# Side-chain changes in a minibinder against a GTP-binding protein

The target, a GTP-binding protein or one domain of it: MNIMDKQQVTLSRIQFIADVSQAAQCSATELLIAMSLISDLAGQVLPDNDYQEIFYPVDSQVPR

The starting design, an 83-residue minibinder: MDIADQLQALIDAYADTLGPEAVESHERVVRHLRRHHHHHHHVDDLLDFALRLADRLVERGVIDEDQRIVVSLGLLEVIAAAA

A model of the two together, with the target as the first chain:
């Protein structure tokens, strides 16, 4: 299994949890469960040591 | 009862509805879970969340009853993968 396939499956699982939680109009307790699952799934594809910067670094090419 | 046993029980209960390809796909997840002996501190709460969420989606008309088992299995597999 290659790394891109694993990342795409994990993103699809995150989207699924978020979408069904909104559609079911979850309680606050149920939303905390849903957020925990999303966090765990994201952690599987992020680096191990790994709160990377959550602010956007300015190292992308600017398309102008 | 751990999450792998509960997932297998749902697969067995709905095997005729799922068909053999879906059964094999879900049973692959069960085999991986059993190989790893994973412990979730809140497994019963997570299982209850998954089953109630699917029921609520049917009640609200977001999905129909035929989709309920597919959504329930999807939720349980996402929970198992999050481990």
């Amino acid at each position: 299994m290659n790394i891109m396939d694993k990342q795409q499956v994990t993103l699809s699982r995150i989207q699924f949890i978020a979408d069904v939680s909104q559609a079911a109009q979850c309680s606050a307790t149920e939303l905390l469960i849903a957020m925990s699952l999303i966090s765990d799934l994201a952690g599987q594809v992020l680096p191990d040591n790994d709160y990377q910067e959550i602010f956007y670094p300015v190292d992308s090419q600017v398309p102008r | 009862m751990d999450i792998a046993d509960q997932l297998q029980a749902l697969i067995d209960a709905y095997a005729d509805t799922l068909g053999p390809e879906a059964v094999e796909s879900h049973e692959r997840v069960v085999r991986h879970l059993r190989r790893h002996h994973h412990h979730h501190h809140h497994v019963d709460d997570l299982l209850d969340f998954a089953l109630r969420l699917a029921d609520r989606l049917v009640e609200r008309g977001v999905i129909d009853e035929d989709q309920r088992i597919v959504v329930s299995l999807g939720l349980l597999e996402v929970i198992a993968a999050a481990a």

The site on the target was mostly helical, with a short loop at Gln25 and Cys26. Its hydrophobic surface included Phe16, Ile17, Val20, Ala24, Ile33 and Leu37, accompanied by polar residues such as Arg13, Glu30 and Gln44. The binder met it chiefly with helix 3 (Phe49, Leu53, Arg56, Leu57 and Arg60) and helix 4 (Leu75, Val78, Ile79, Ala81 and Ala82).

All structures and outcomes here came from computation, with nothing measured at the bench. Each mutant was built on the working design, the best up to that point, and compared with it.

## Helix 4 near target Arg13

Changing binder glutamate 77 to aspartate was expected to enhance affinity. Glu77 had made no steady contact, whereas Asp77 formed a salt bridge with target Arg13, perhaps because the shorter side chain held the same charge in a better place. Elsewhere, some contacts appeared and others were lost. This mutant became the working design.

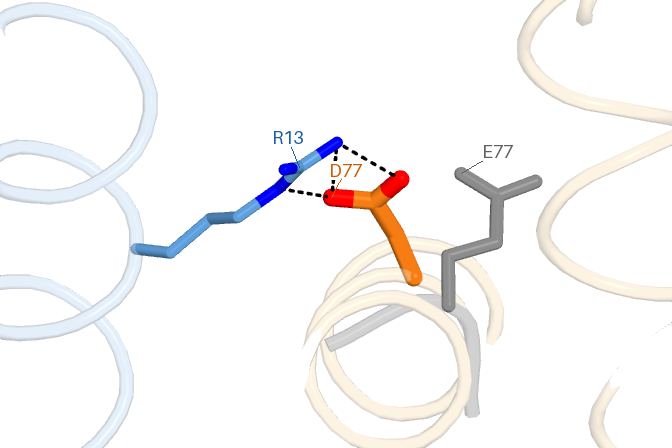
Glutamate 77 to aspartate beside target Arg13, with the old side chain gray, the new one orange and the target blue. Dashes in these pictures mark polar contacts in a single prediction; the text goes by what most predictions agree on, which may be fewer bonds.

The next mutant combined histidine 42 to leucine, aspartate 77 to glutamate and alanine 81 to leucine, and it ranked lower. Position 77 lost its salt bridge, and Leu81 kept the backbone hydrogen bond to target Gln44 but no longer rested against Arg13. Position 42 had no steady contact in either form. A looser hold on target Arg13 was a plausible cause, and the mutant was dropped.

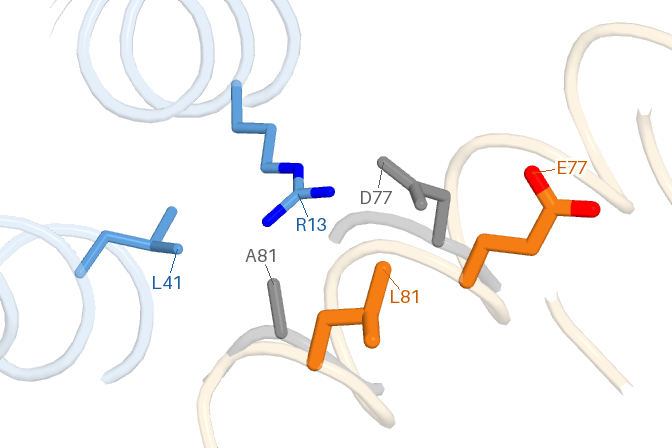
Alanine 81 to leucine and aspartate 77 to glutamate, with target Arg13 and Leu41.

## The face of helix 3 and its neighbours

With leucine 53 to phenylalanine, the design ranked far lower. Leu53 had nestled against target Ala24 and Cys26, and the mutant could not be placed reliably on the target. The rigid ring was probably too bulky for that space.

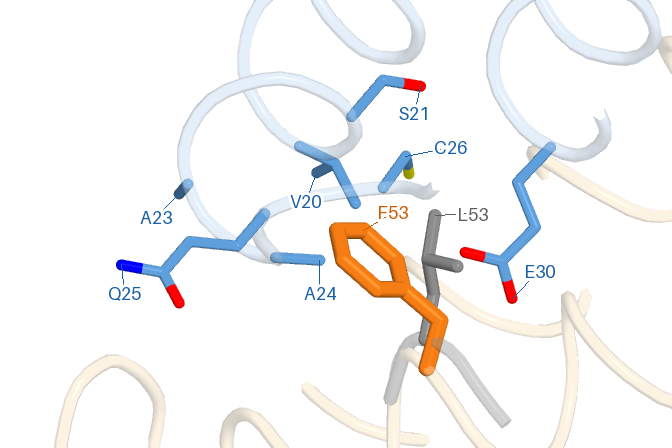
Leucine 53 to phenylalanine, overlaid on the earlier design's pose near target Val20, Ala24 and Cys26.

Phenylalanine 49 to leucine was expected to reduce affinity sharply. The ring had spanned target Ile17, Glu30, Ile33 and Ala34, and without it the binding arrangement was uncertain. Leucine, though also hydrophobic, presumably covered too little of this surface.

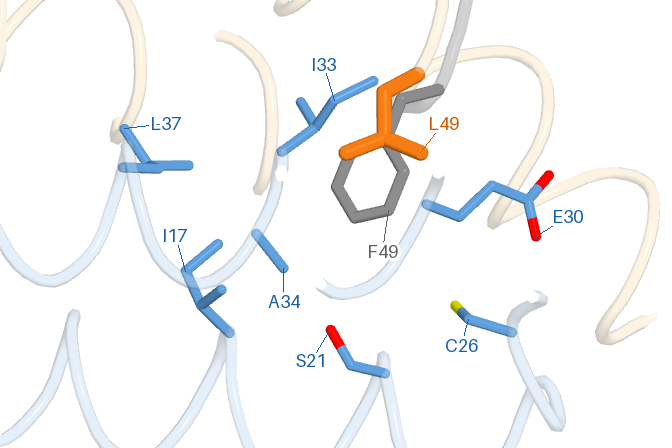
Phenylalanine 49 to leucine among target Ile17, Glu30, Ile33 and Ala34.

Together, leucine 46 to isoleucine, arginine 60 to glutamine, alanine 81 to glycine and alanine 82 to isoleucine ranked far lower. Leu46 had only grazed target Ile33, but Arg60 had hydrogen-bonded to target Gln25 and the Ala23 backbone. Both alanines had supplied packing and backbone hydrogen bonds to target Gln44. No dependable complex emerged, so the loss could not be traced to one change.

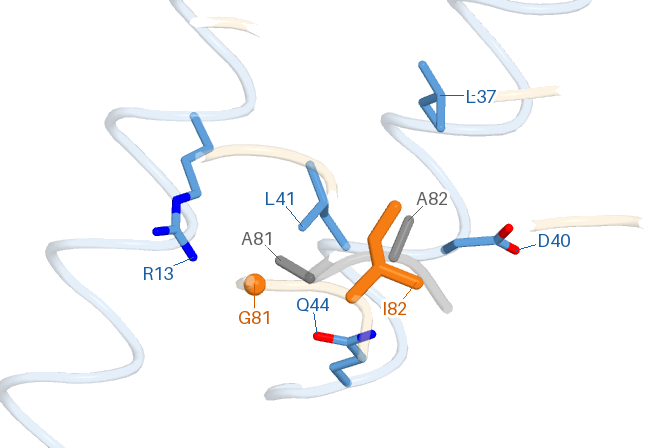
Alanine 81 to glycine and alanine 82 to isoleucine, with target Arg13, Leu37, Leu41 and Gln44.

A mutant carrying glutamate 21 to proline, phenylalanine 49 to tyrosine, glycine 74 to serine and valine 78 to alanine ranked about the same. Tyr49 kept most of the ring's contacts, exchanged target Ile17 for Leu37 and hydrogen-bonded to target Ser21. Ser74 leaned on target Phe16, which glycine had scarcely reached, while Ala78 stayed against target Arg13 and traded Leu37 for Ile17. Binder position 21 remained without a steady partner. In this company a different aromatic at 49 seemed tolerable, but the changes were not kept.

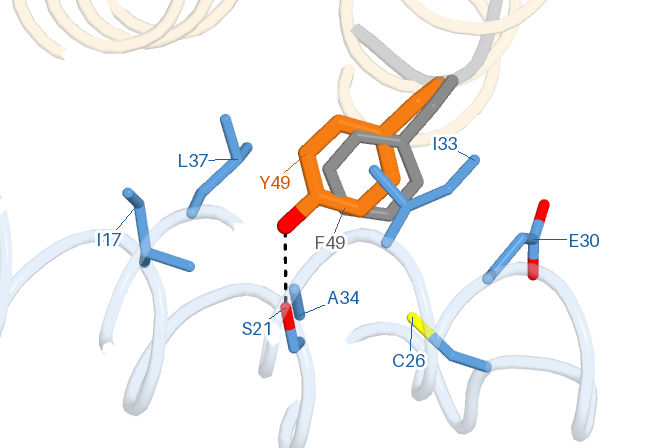
Phenylalanine 49 to tyrosine, with target Ser21, Glu30, Ile33, Ala34 and Leu37.

## The surfaces facing target Phe16 and Ile33

The combination of glutamate 21 to glutamine, leucine 46 to arginine, arginine 60 to lysine and leucine 75 to aspartate was expected to reduce affinity greatly. Its modelled complex was too uncertain to read. Leu75 had lain against target Phe16, where burying a carboxylate would be costly, and lysine may not have reproduced the hydrogen bonds of Arg60. Neither explanation was tested separately.

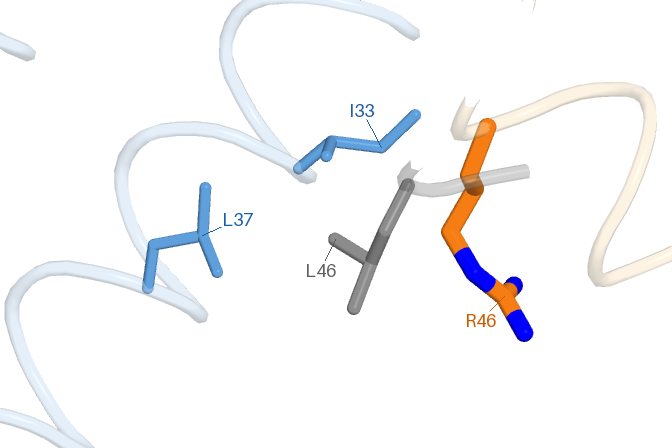
Leucine 46 to arginine, overlaid on the earlier design's pose near target Ile33 and Leu37.

Histidine 42 to asparagine, leucine 46 to lysine and leucine 75 to tryptophan, made together, ranked far lower. Of the replaced residues, only Leu75 had packed substantially against the target, at Phe16. Tryptophan may have crowded that spot, although the mutant gave no trustworthy structure and the other changes could have contributed.

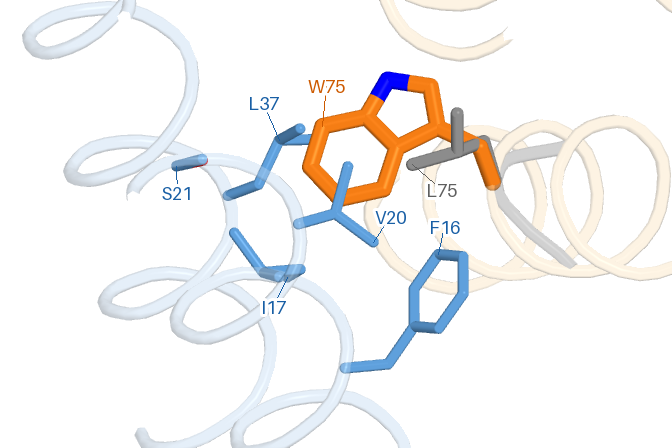
Leucine 75 to tryptophan, facing target Phe16, Ile17 and Val20.

On its own, leucine 75 to proline ranked far lower, leaving the binder's position unresolved. The change removed the side chain that had met target Phe16. Because proline lacks the backbone amide hydrogen used in helical hydrogen bonds, it probably disturbed helix 4 as well.

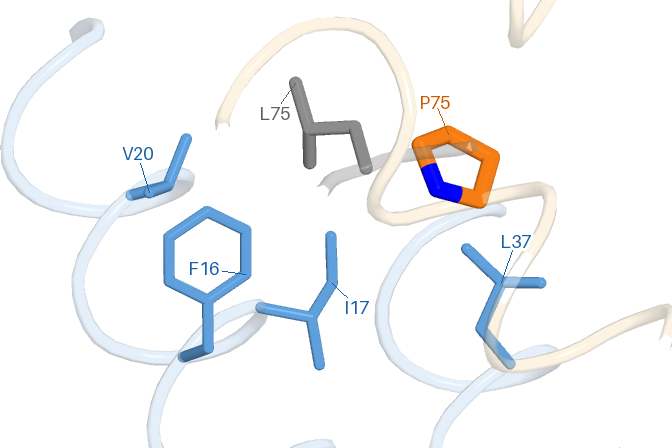
Leucine 75 to proline, overlaid on the earlier design's pose near target Phe16, Ile17 and Val20.

## Around target Ala24 and the adjoining loop

For leucine 53 to lysine, affinity was expected to fall. No well-defined arrangement replaced the leucine's packing against target Ala24 and Cys26. A long, charged side chain probably suited this nonpolar spot poorly.

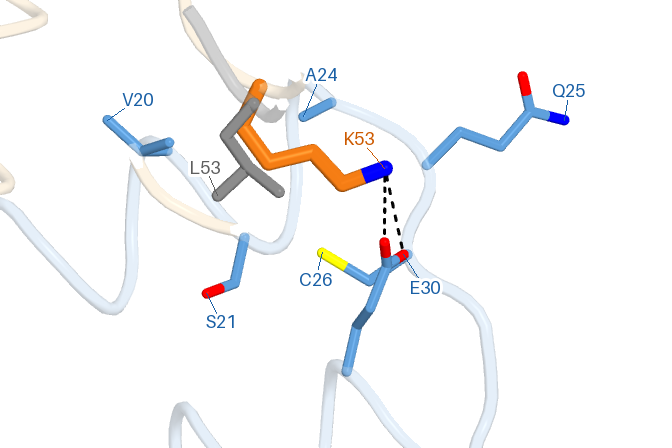
Leucine 53 to lysine near target Val20, Ala24 and Cys26.

Arginine 60 to proline ranked lower, and its fit to the target was uncertain. Proline could not supply the arginine's hydrogen bonds to target Gln25 and the Ala23 backbone, and it may have strained the end of helix 3. The working design still differed from the start only by Asp77.

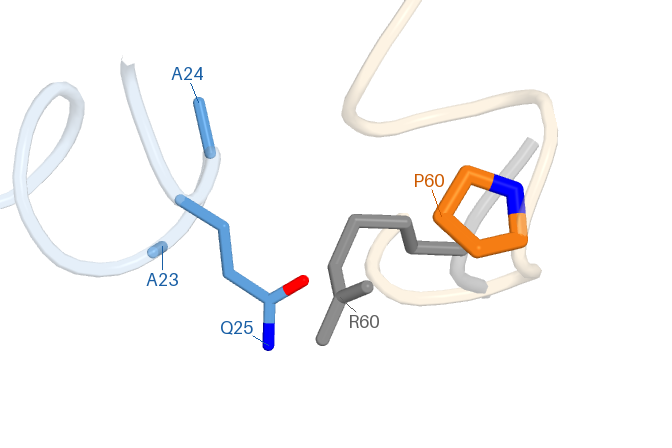
Arginine 60 to proline beside target Ala23, Ala24 and Gln25.

Leucine 53 to valine was expected to enhance affinity. Val53 packed against target Val20 in place of Ala24 and Cys26. Binder Val62 gained contact with target Ala23, and binder Val78 with target Phe16 and Ile17, although the losses included the Asp77 salt bridge. Taken with the phenylalanine and lysine results, this suggested that a compact nonpolar residue at 53 let the helices settle better. Val53 joined the working design.

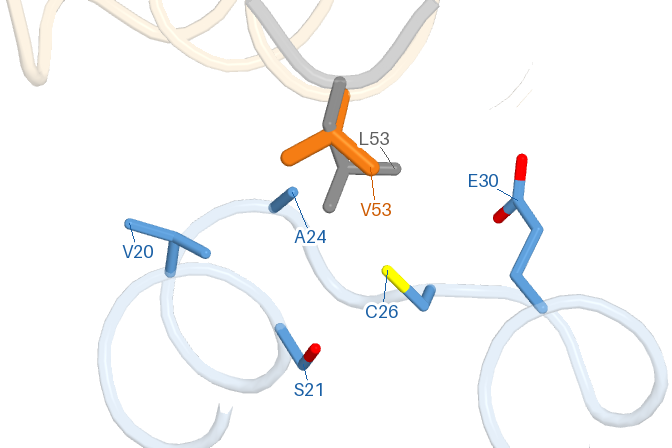
Leucine 53 to valine near target Val20, Ala24 and Cys26.

## The flanks of the interface

A mutant with leucine 7 to alanine, aspartate 45 to glutamate, leucine 46 to arginine and valine 78 to alanine ranked higher. Where Leu46 had merely brushed target Ile33, Arg46 formed a salt bridge with target Asp40, hydrogen-bonded to the side chain and backbone of Ser36, and lay along Leu37. Glu45 met target Ile33 more fully than aspartate had. Ala78 kept target Arg13 and Ile17 but lost Phe16, and position 7 had no steady contact before or after.

Among other shifts, binder Arg52 paired with target Glu30 and binder Val71 reached target Phe16, while binder His41 lost contacts. Arg46 offered an attractive explanation, but it was never tested alone and had also appeared in a mutant that ranked far lower. All four changes were carried forward.

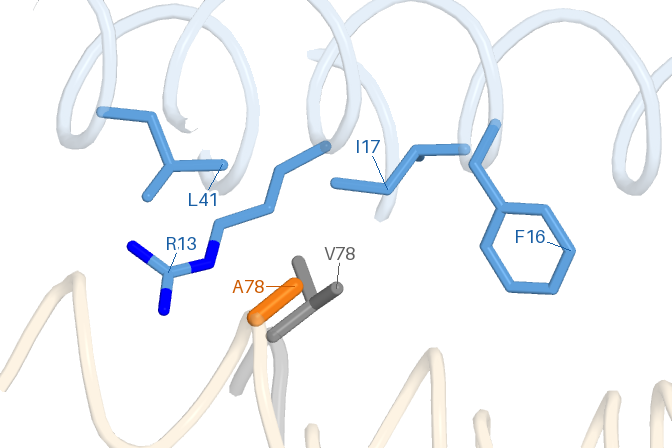
Valine 78 to alanine, with target Arg13, Phe16, Ile17 and Leu41.

Changing valine 71 to arginine was expected to reduce affinity steeply. Val71 had sat against target Phe16, and the mutant yielded no convincing complex. A large, charged residue was probably hard to accommodate on that hydrophobic patch, and valine stayed.

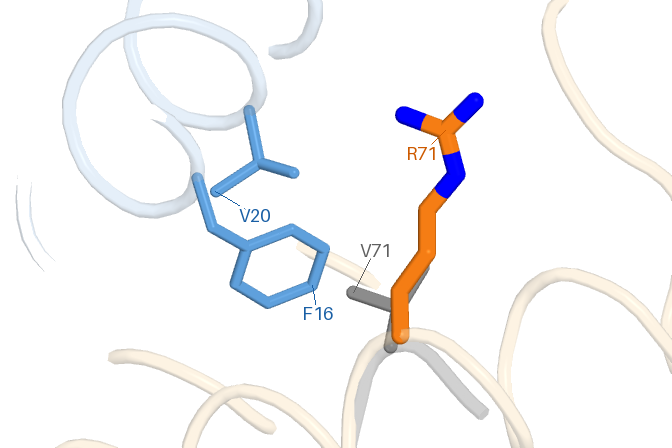
Valine 71 to arginine, overlaid on the earlier design's pose near target Phe16 and Val20.

Combining histidine 42 to serine, phenylalanine 49 to tyrosine, arginine 56 to phenylalanine and leucine 57 to threonine gave a mutant that ranked far lower. Its contacts could not be assigned reliably. Arg56 had formed a salt bridge with target Glu30, and Leu57 had covered target Val20, Ala23 and Ala24. Since Tyr49 had been tolerated earlier, positions 56 and 57 were the likelier causes, though the surrounding sequence now differed.

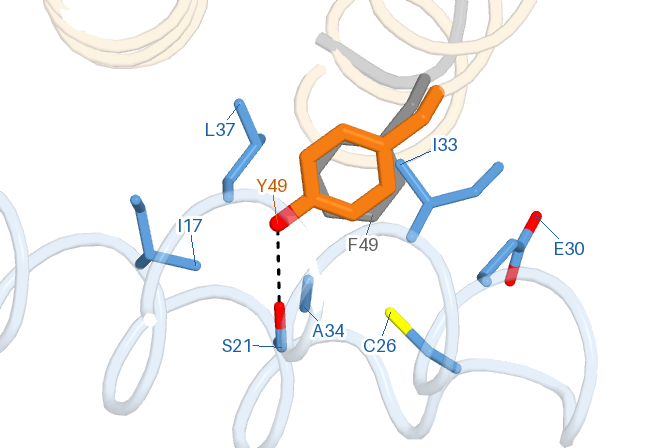
Phenylalanine 49 to tyrosine among target Glu30, Ile33 and Ala34.

With valine 58 to alanine, isoleucine 63 to valine and alanine 83 to leucine, the design ranked higher. Positions 58 and 63 had no steady target partner in either form, and position 83 only skimmed target Gln44 throughout. The contacts did not explain the gain. All three changes were kept.

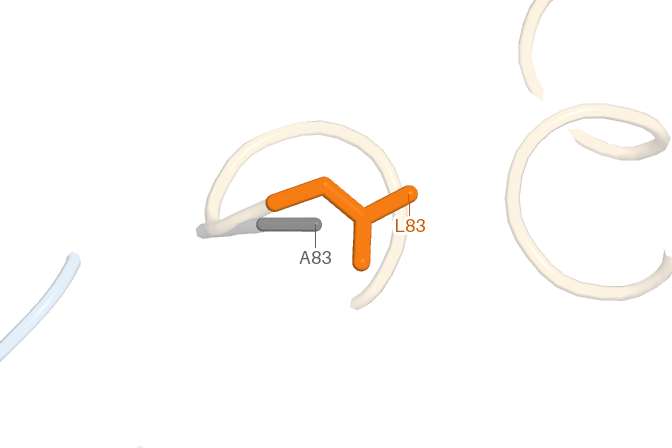
Alanine 83 to leucine, with no target residue near enough to be drawn.

## The interface as a whole

That last mutant was the best overall and ranked far higher than the start, with a confidently predicted interface. It carried Ala7, Glu45, Arg46, Val53, Ala58, Val63, Asp77, Ala78 and Leu83.

The final design: MDIADQAQALIDAYADTLGPEAVESHERVVRHLRRHHHHHHHVDERLDFALRVADRLAERGVVDEDQRIVVSLGLLDAIAAAL

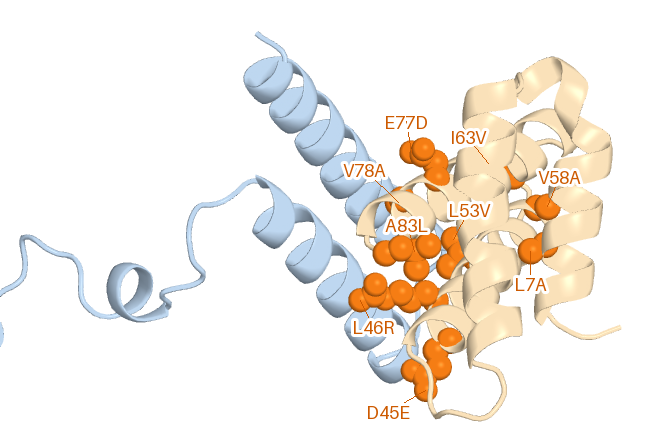
The final complex, with the target pale blue, the binder pale orange and the side chains that differ from the start as orange spheres.

The predictions favored a hydrophobic centre with closely matched side-chain sizes. On binder helix 3, this meant an aromatic ring at 49 against target Ile33 and Ala34, with compact Val53 and the retained Leu57 over target Val20 and Ala24. On helix 4, nonpolar Val71 and Leu75 covered target Phe16, Ile79 met target Leu37, and alanines at 78, 81 and 82 fitted against target Arg13, Ile17 and Leu41.

Around that centre, the favored design offered complementary polar groups. Binder Arg46 paired with target Asp40 and Ser36, Arg52 and Arg56 with target Glu30, and Arg60 with target Gln25. The salt bridge from Asp77 to target Arg13 was present again in the final model.

The predictions disfavored bulk or positive charge at 53, leucine at 49, arginine at 71, and proline at 60 or 75. Aspartate or tryptophan at 75 and the replacement of Arg56 or Leu57 also looked best avoided, although that evidence came only from mutants with several changes.